# Changing a minibinder against a Bacillus DUF2507 protein

The target is a DUF2507 domain-containing protein from Bacillus.

Target sequence: MQRKRGIFVKTEKTLLLDELTVSAFAVELLRHDLLDEILGKEKDFILYCAGKRIADKYPLYSIEEMVQFFNSAGWGILQLEKEKNDELQFSLTGSLITFRLQQKATFQLEAGFLAAQIQRQKKLIAECHEQTNNRREKVTFTVRWDIKDSVENNL

Starting minibinder, 90 residues: GIEDIDIDLENAKTAKEVFKALAKFAKEDFPEALTPEALKKLAEKFSKRFSLEQMREVAEYGKAYLRKNPGDEDAFFGFIILARIYELMQ

In silico complex, binder last:
């Protein structure tokens, strides 16, 4: 693996985690069963904020890095589908995604993560909307920013 | 512990001040505050001091604050406690 500027810095602890695997059940036990109990009715809002906080801990500087992070984190297969002047549209797919869609799981953690990563890369205030599609077995994330709403101007 | 929040709540009159008290409490007592026993005690303390309408206002303030400040760790964990307390009060 070639390390370059803009790839998140790995520690010795993080590198060891790349060598370990867990079952999807182990992940879903925490993400679904435990988080529902801990977070309650405001789970979606809390997870959106948590996603932004994770993005600050693991800053990414390209869409390629974001795709690689989703793969490493077990969040699914992320693909950029459309790019417009003020918008990026991603799809999220995979067998775990199909399962989570059937369970009516939230994808707000991923949405918050994408919003904060794109905000960093564009240097404009960005937000992300998720839209689930059980029939197509995918999640669509629409990350939108206001070209006039600079992060630097809002500091 | 849970008893430390009493002083801050005694002086808190606005939604902002209540939310700040929860953020301060979270700094010292998260995650212990999320046990069923701790949440029940916190919900009882808040029920004695605040109406459901007042707690709704605190939740609205907390959401607005965190939309602008997702990186504020104390506020983030304070909101998790708030959400659970408010749910139990209903």
């Amino acid at each position: 693996m070639q390390r370059k500027r803009g790839i998140f810095v790995k520690t010795e602890k993080t590198l060891l985690l790349d060598e370990l695997t867990v079952s999807a059940f182990a992940v879903e036990l925490l993400r679904h069963d435990l988080l529902d109990e801990i977070l309650g009715k405001e789970k979606d809002f809390i997870l959106y904020c948590a996603g932004k906080r994770i993005a600050d801990k693991y800053p990414l500087y390209s869409i390629e890095e974001m795709v690689q992070f989703f793969n490493s984190a077990g969040w699914g297969i992320l693909q950029l589908e459309k790019e417009k002047n003020d918008e990026l549209q991603f799809s999220l797919t995979g067998s775990l995604i199909t399962f989570r869609l059937q369970q009516k799981a939230t994808f707000q953690l991923e949405a918050g993560f994408l919003a904060a990563q794109i905000q960093r890369q564009k240097k404009l205030i960005a937000e992300c909307h998720e839209q689930t599609n059980n029939r197509r077995e995918k999640v669509t994330f629409t990350v939108r920013w206001d070209i006039k709403d600079s992060v630097e101007n809002n500091l | 512990g849970i008893e430390d929040i009493d002083i801050d709540l005694e002086n808190a009159k606005t939604a902002k001040e209540v939310f700040k008290a929860l953020a301060k409490f979270a700094k010292e007592d998260f995650p212990e505050a999320l046990t069923p026993e701790a949440l029940k005690k916190l919900a009882e303390k808040f029920s004695k001091r605040f109406s459901l309408e007042q707690m709704r206002e605190v939740a609205e303030y907390g959401k607005a604050y965190l939309r602008k400040n997702p990186g504020d760790e104390d506020a983030f964990f304070g909101f998790i406690i708030l959400a659970r307390i408010y749910e139990l009060m209903q």

All the structures and outcomes described here are a model's predictions, and none has been checked by experiment.

1. The first variant is F79W, in helix 4 of the binder, where the phenylalanine rests against the target's E42, F45 and I46. The result is a large predicted loss, and the starting design remains the incumbent. The model can no longer place the binder on the target with confidence. Tryptophan keeps the aromatic character but adds a second ring, so the likely problem is that it fits poorly in a space suited to phenylalanine.

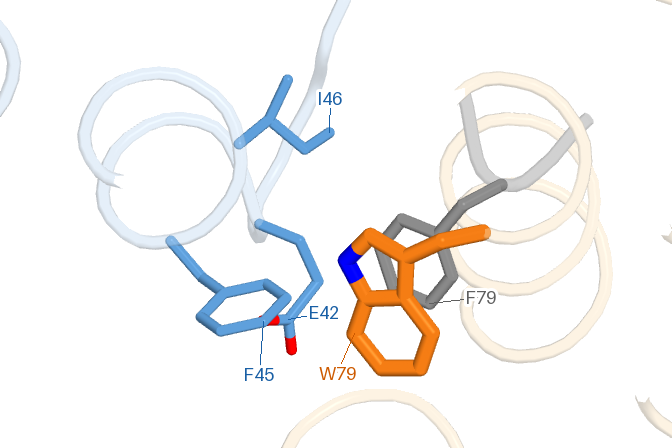
F79W beside the target's E42, F45 and I46, with the old side chain in gray, the new one in orange and target residues in blue. Here and below, any dashes link polar atoms that lie close in one sampled model; some don't hold up in repeat predictions, and the text doesn't count them.

2. E73F replaces a helix 4 glutamate that only grazes the target's R53. By the model, this variant is far less likely to bind, and it is dropped. No reliable bound arrangement emerges, so there are no new contacts to read. A bulky, oily ring may be hard to accommodate at this edge of the interface.

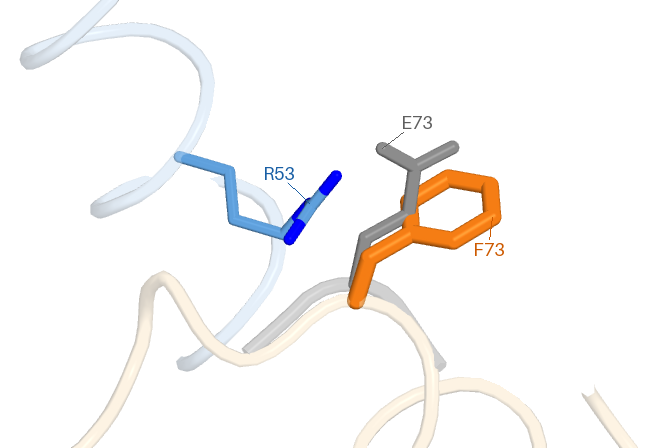
E73F, shown with the target's R53.

3. R84Q changes a helix 4 arginine that hydrogen bonds to the target's backbone at E37 and I38. The variant is expected to be a weaker binder, so arginine stays. Glutamine keeps the bond to I38 but loses the one to E37. Arginine's longer reach and positively charged tip, rich in hydrogen bond donors, probably suit these backbone carbonyls better than a neutral amide does.

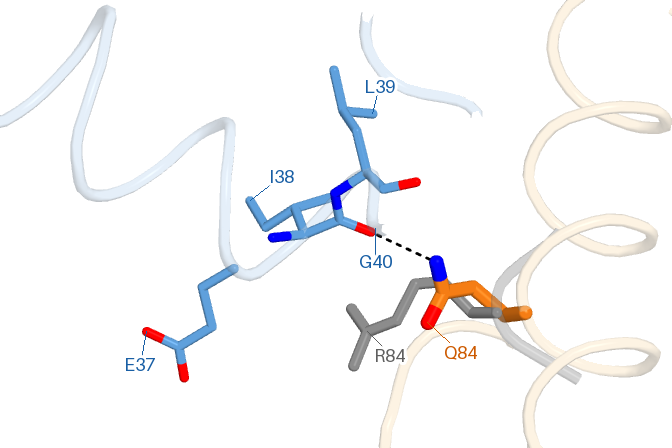
R84Q next to the target's E37, I38, L39 and G40.

4. In helix 3, R67P replaces an arginine that lies against the target's F45. This is a predicted gain, and the variant becomes the incumbent. Proline keeps the F45 contact, and the binder's backbone at this position now hydrogen bonds to the target's K52. Proline often disrupts helices, but here it sits near the end of one, where its rigid ring may shape the backbone so that a carbonyl faces the lysine.

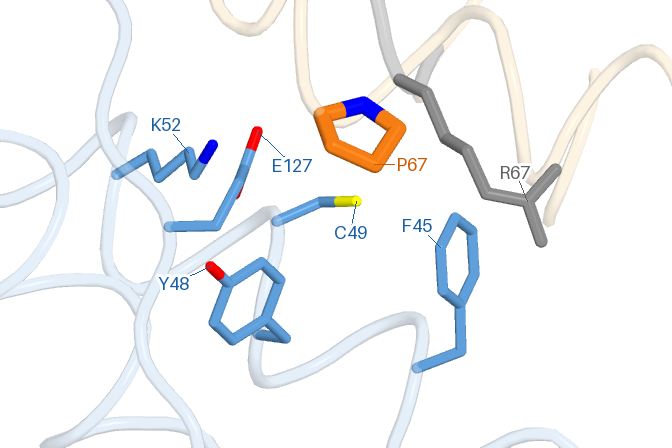
R67P among the target's F45, Y48, C49, K52 and E127.

5. A83Q lengthens a small helix 4 side chain that sits against the target's E42. The change is predicted to impair binding and is not kept. Glutamine still touches E42, and elsewhere the binder's E73 settles against the target's R53, so the contacts alone do not explain the loss. One possibility is that alanine lets the helix lie close to the target without having to accommodate a long polar group.

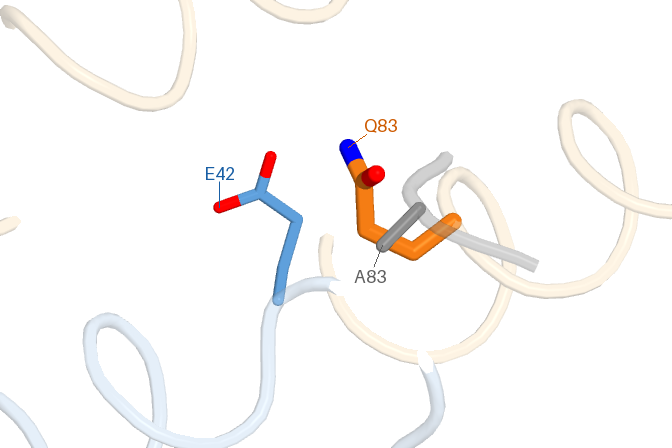
A83Q, shown with the target's E42.

6. K63D swaps lysine for aspartate in helix 3, where the lysine forms a salt bridge with the target's E42 and leans on its F45. The model predicts a large loss, and K63 stays. The binder no longer has a convincing position on the target. Charge reversal is a plausible cause: aspartate would repel E42, and it also lacks the long hydrocarbon stem that lysine can lay against an aromatic ring.

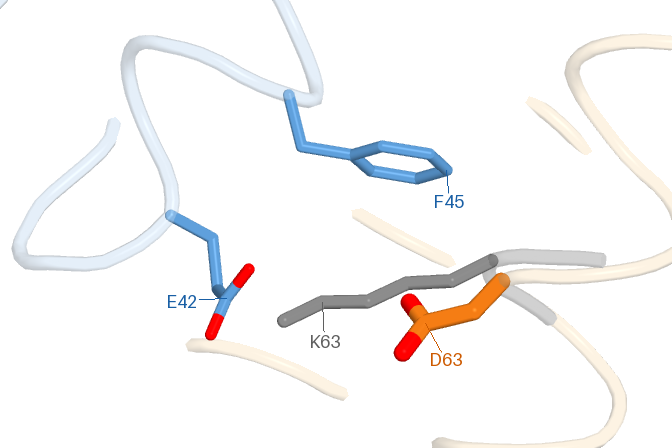
K63D beside the target's E42 and F45.

7. P67K+F76W+E87N alters both helix 3 and helix 4. In the incumbent, P67 contacts the target's F45 and K52, F76 nestles among its I46, C49, A50 and R53, and E87 rests on its K41. The combination is expected to be a much weaker binder, and none of it is carried forward. The model finds no dependable way to seat the variant. Tryptophan may crowd the well-enclosed site at position 76, but the loss cannot be assigned to any one of three simultaneous changes.

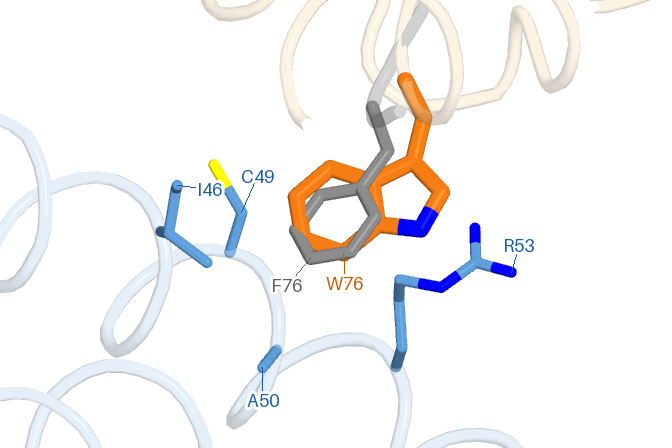
The F76W change among the target's I46, C49, A50 and R53.

8. D72F puts phenylalanine in the binder's loop between helices 3 and 4, replacing an aspartate that just brushes the target's R53. It is predicted to impair binding severely, and the incumbent stands. The modelled complex is too uncertain to inspect, and so faint an original contact does little to explain the result. Aspartate may help shape the loop, or supply useful negative charge near R53.

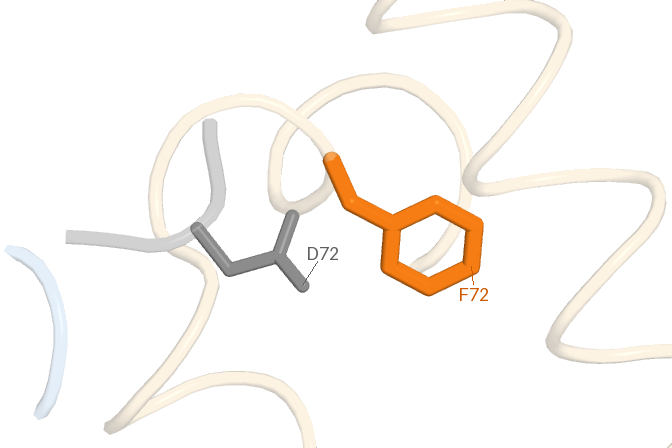
D72F, with the variant laid onto the earlier design's pose and no target residue close enough to draw.

9. F79W comes up again, now in the design carrying P67, with F79 still against the target's E42, F45 and I46. The variant is far less likely to bind, by the model, so phenylalanine is retained. This time a bound structure does emerge, and tryptophan touches the same target residues. Having the same neighbors need not mean fitting them equally well, and large losses in both backgrounds suggest that this site is particular about ring size or shape.

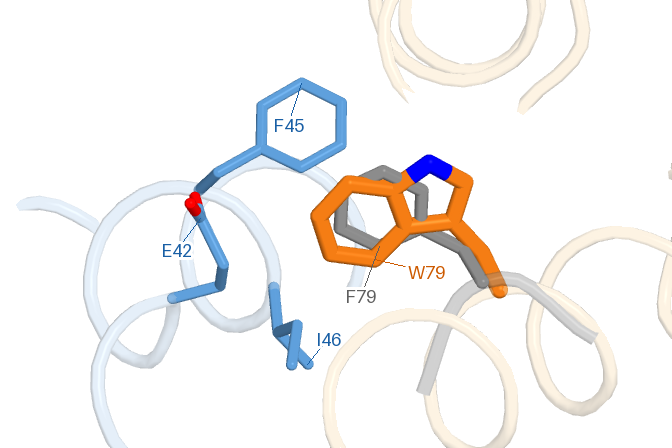
F79W, shown with the target's E42, F45 and I46.

10. E28D+E73G+F77Y combines a change in helix 1 with two in helix 4. The binder's E28 and F77 have no lasting contact with the target, while E73 skims the target's R53. Together the changes bring a predicted gain, and all three enter the incumbent. D28 remains out of contact, and G73 and Y77 each touch R53 only lightly, which leaves the gain without a clear explanation or a single change to credit. Since glycine is accepted at position 73 in this company, the earlier trouble with E73F may have come more from adding the ring than from removing the charge.

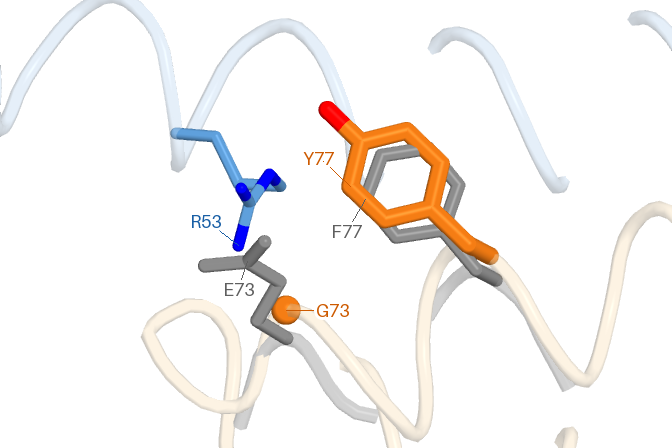
E73G and F77Y, shown with the target's R53.

11. Next is K16E+P67K+A83S. The binder's K16, in helix 1, makes no regular target contact; P67 lies against the target's F45 and C49 and bonds through its backbone to K52; and A83 meets the target's E42. The outcome is a large predicted loss, and the set is discarded. E16 stays clear of the target and S83 still meets E42, but K67 holds on to F45 alone. A backbone hydrogen bond appears between the binder's G71 and the target's R53. The contacts lost at position 67 are a reasonable suspect, though the other two changes may contribute.

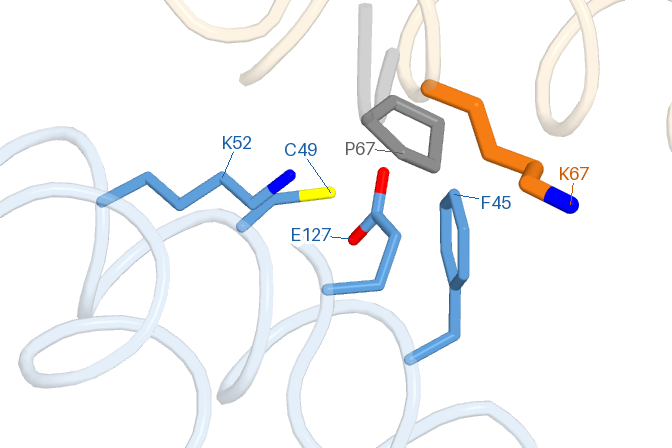
The P67K change beside the target's F45, C49, K52 and E127.

12. A59K replaces a helix 3 alanine that has no consistent contact with the target. The variant is expected to be a stronger binder and takes over as the incumbent. The lysine reaches the target's E42, lying against it and forming a salt bridge. Position 59 is about one helical turn from the binder's K63, which pairs with the same glutamate. The gain probably comes from bringing another positive charge to an acidic group that alanine is too short to reach.

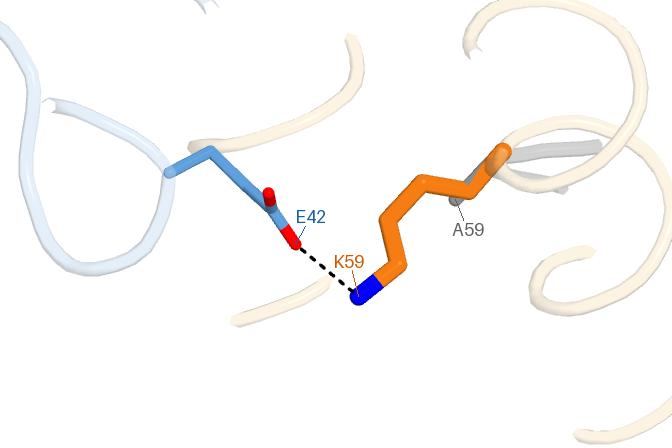
A59K, shown with the target's E42.

13. P67K is now made alone, removing the proline that touches the target's F45 and makes a backbone hydrogen bond to its K52. The model rates the variant less likely to bind, and proline stays. Lysine preserves the F45 contact but loses the K52 bond, while the binder's G71 picks up a backbone bond to the target's R53. This resembles the starting arrangement with arginine. Both long, positive residues fare worse than proline, perhaps because they shape the backbone differently or bring like charge near K52.

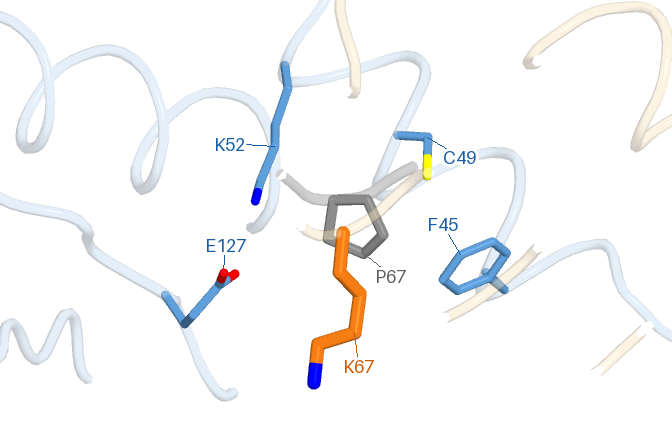
P67K among the target's F45, C49, K52 and E127.

14. Y77L exchanges the helix 4 tyrosine, which makes glancing contact with the target's R53, for leucine. A predicted loss follows, so tyrosine is kept. Leucine has no sustained contact with the target. An aromatic ring with a hydroxyl may be a better neighbor for arginine, or may support the binder's own fold. The result favors tyrosine over leucine, but does not establish that F77Y caused the gain in variant 10.

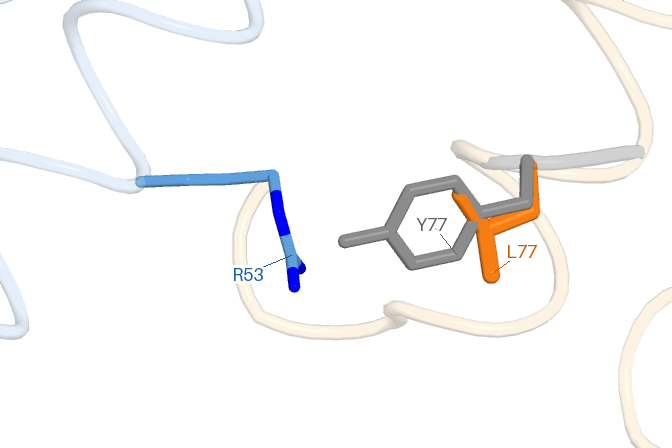
Y77L, shown with the target's R53.

15. K41Q changes the binder's own K41, a helix 2 residue with no stable target contact. Predicted binding is about the same, and the incumbent is left as it is. Glutamine does not engage the target either. Trading one polar side chain for another probably matters little at this position outside the interface.

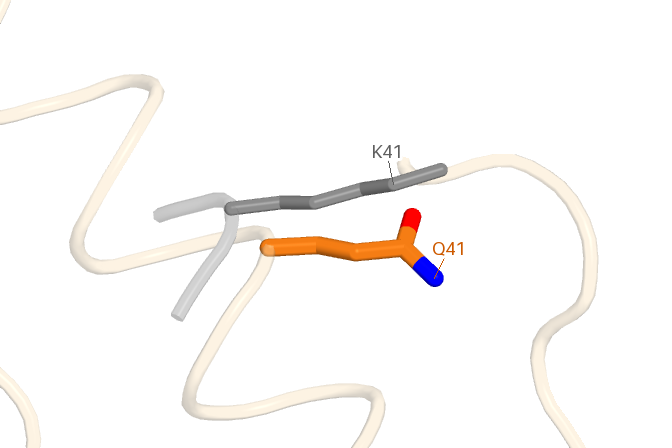
The binder's K41Q change, with no target residue near enough to draw.

16. Q90M alters the binder's terminal residue, which only fleetingly meets the target's K41. The model sees essentially no change in binding, and glutamine remains. Methionine makes the same marginal contact. Chain ends tend to be mobile, and this one seems to offer a more hydrophobic side chain little to settle against.

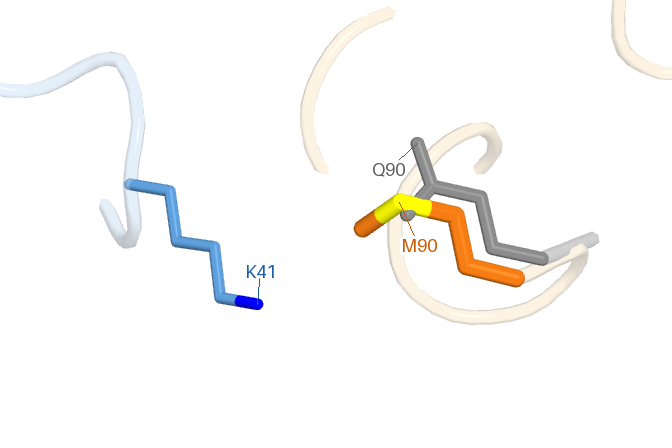
Q90M, shown with the target's K41.

The best design overall is variant 12, which carries E28D+A59K+R67P+E73G+F77Y. By the model, it is far more likely to bind than the starting design, and its interface is predicted with confidence.

Final sequence: GIEDIDIDLENAKTAKEVFKALAKFAKDDFPEALTPEALKKLAEKFSKRFSLEQMREVKEYGKAYLPKNPGDGDAFYGFIILARIYELMQ

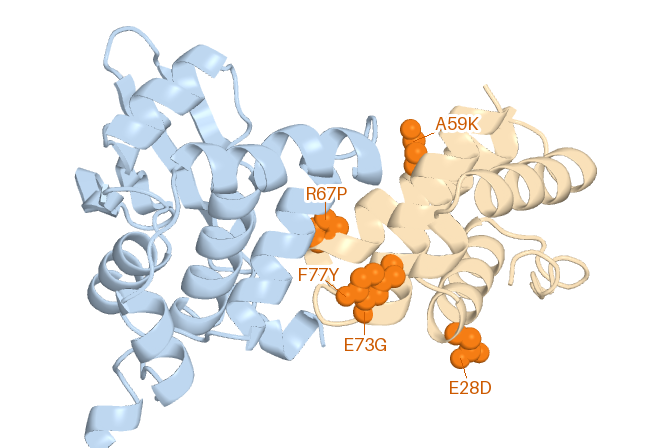
The whole final complex, with the target in pale blue, the binder in pale orange and the side chains that differ from the start as orange spheres.

For this target, the predictions favor a hydrophobic center presented by the binder's helices 3 and 4. The binder's L66, F76, F79 and I80 together cover the target's L39, F45, I46, C49 and A50. Phenylalanine is clearly preferred to tryptophan at position 79. The evidence is thinner for F76, changed only alongside other residues, and the case for L66 and I80 rests on their contacts alone.

Around that center, the model favors lysines at binder positions 59 and 63 to pair with the target's E42, and a small alanine at 83 beside the same glutamate. It prefers arginine at 84, which bonds to the target's backbone at I38, and tyrosine over leucine at 77. Proline does best of the residues tried at 67, and the backbones of the binder's P67 and P70 bond to the target's K52 and R53, respectively. The binder's E87 completes the rim against the target's K41.

The predictions argue against aspartate at binder position 63, long positive side chains at 67, phenylalanine at 72 or 73, and extra bulk at 79 or 83. They favor a binder that keeps the close fit of its hydrophobic center, meets the target's E42 with positive charge, and offers backbone carbonyls to its K52 and R53.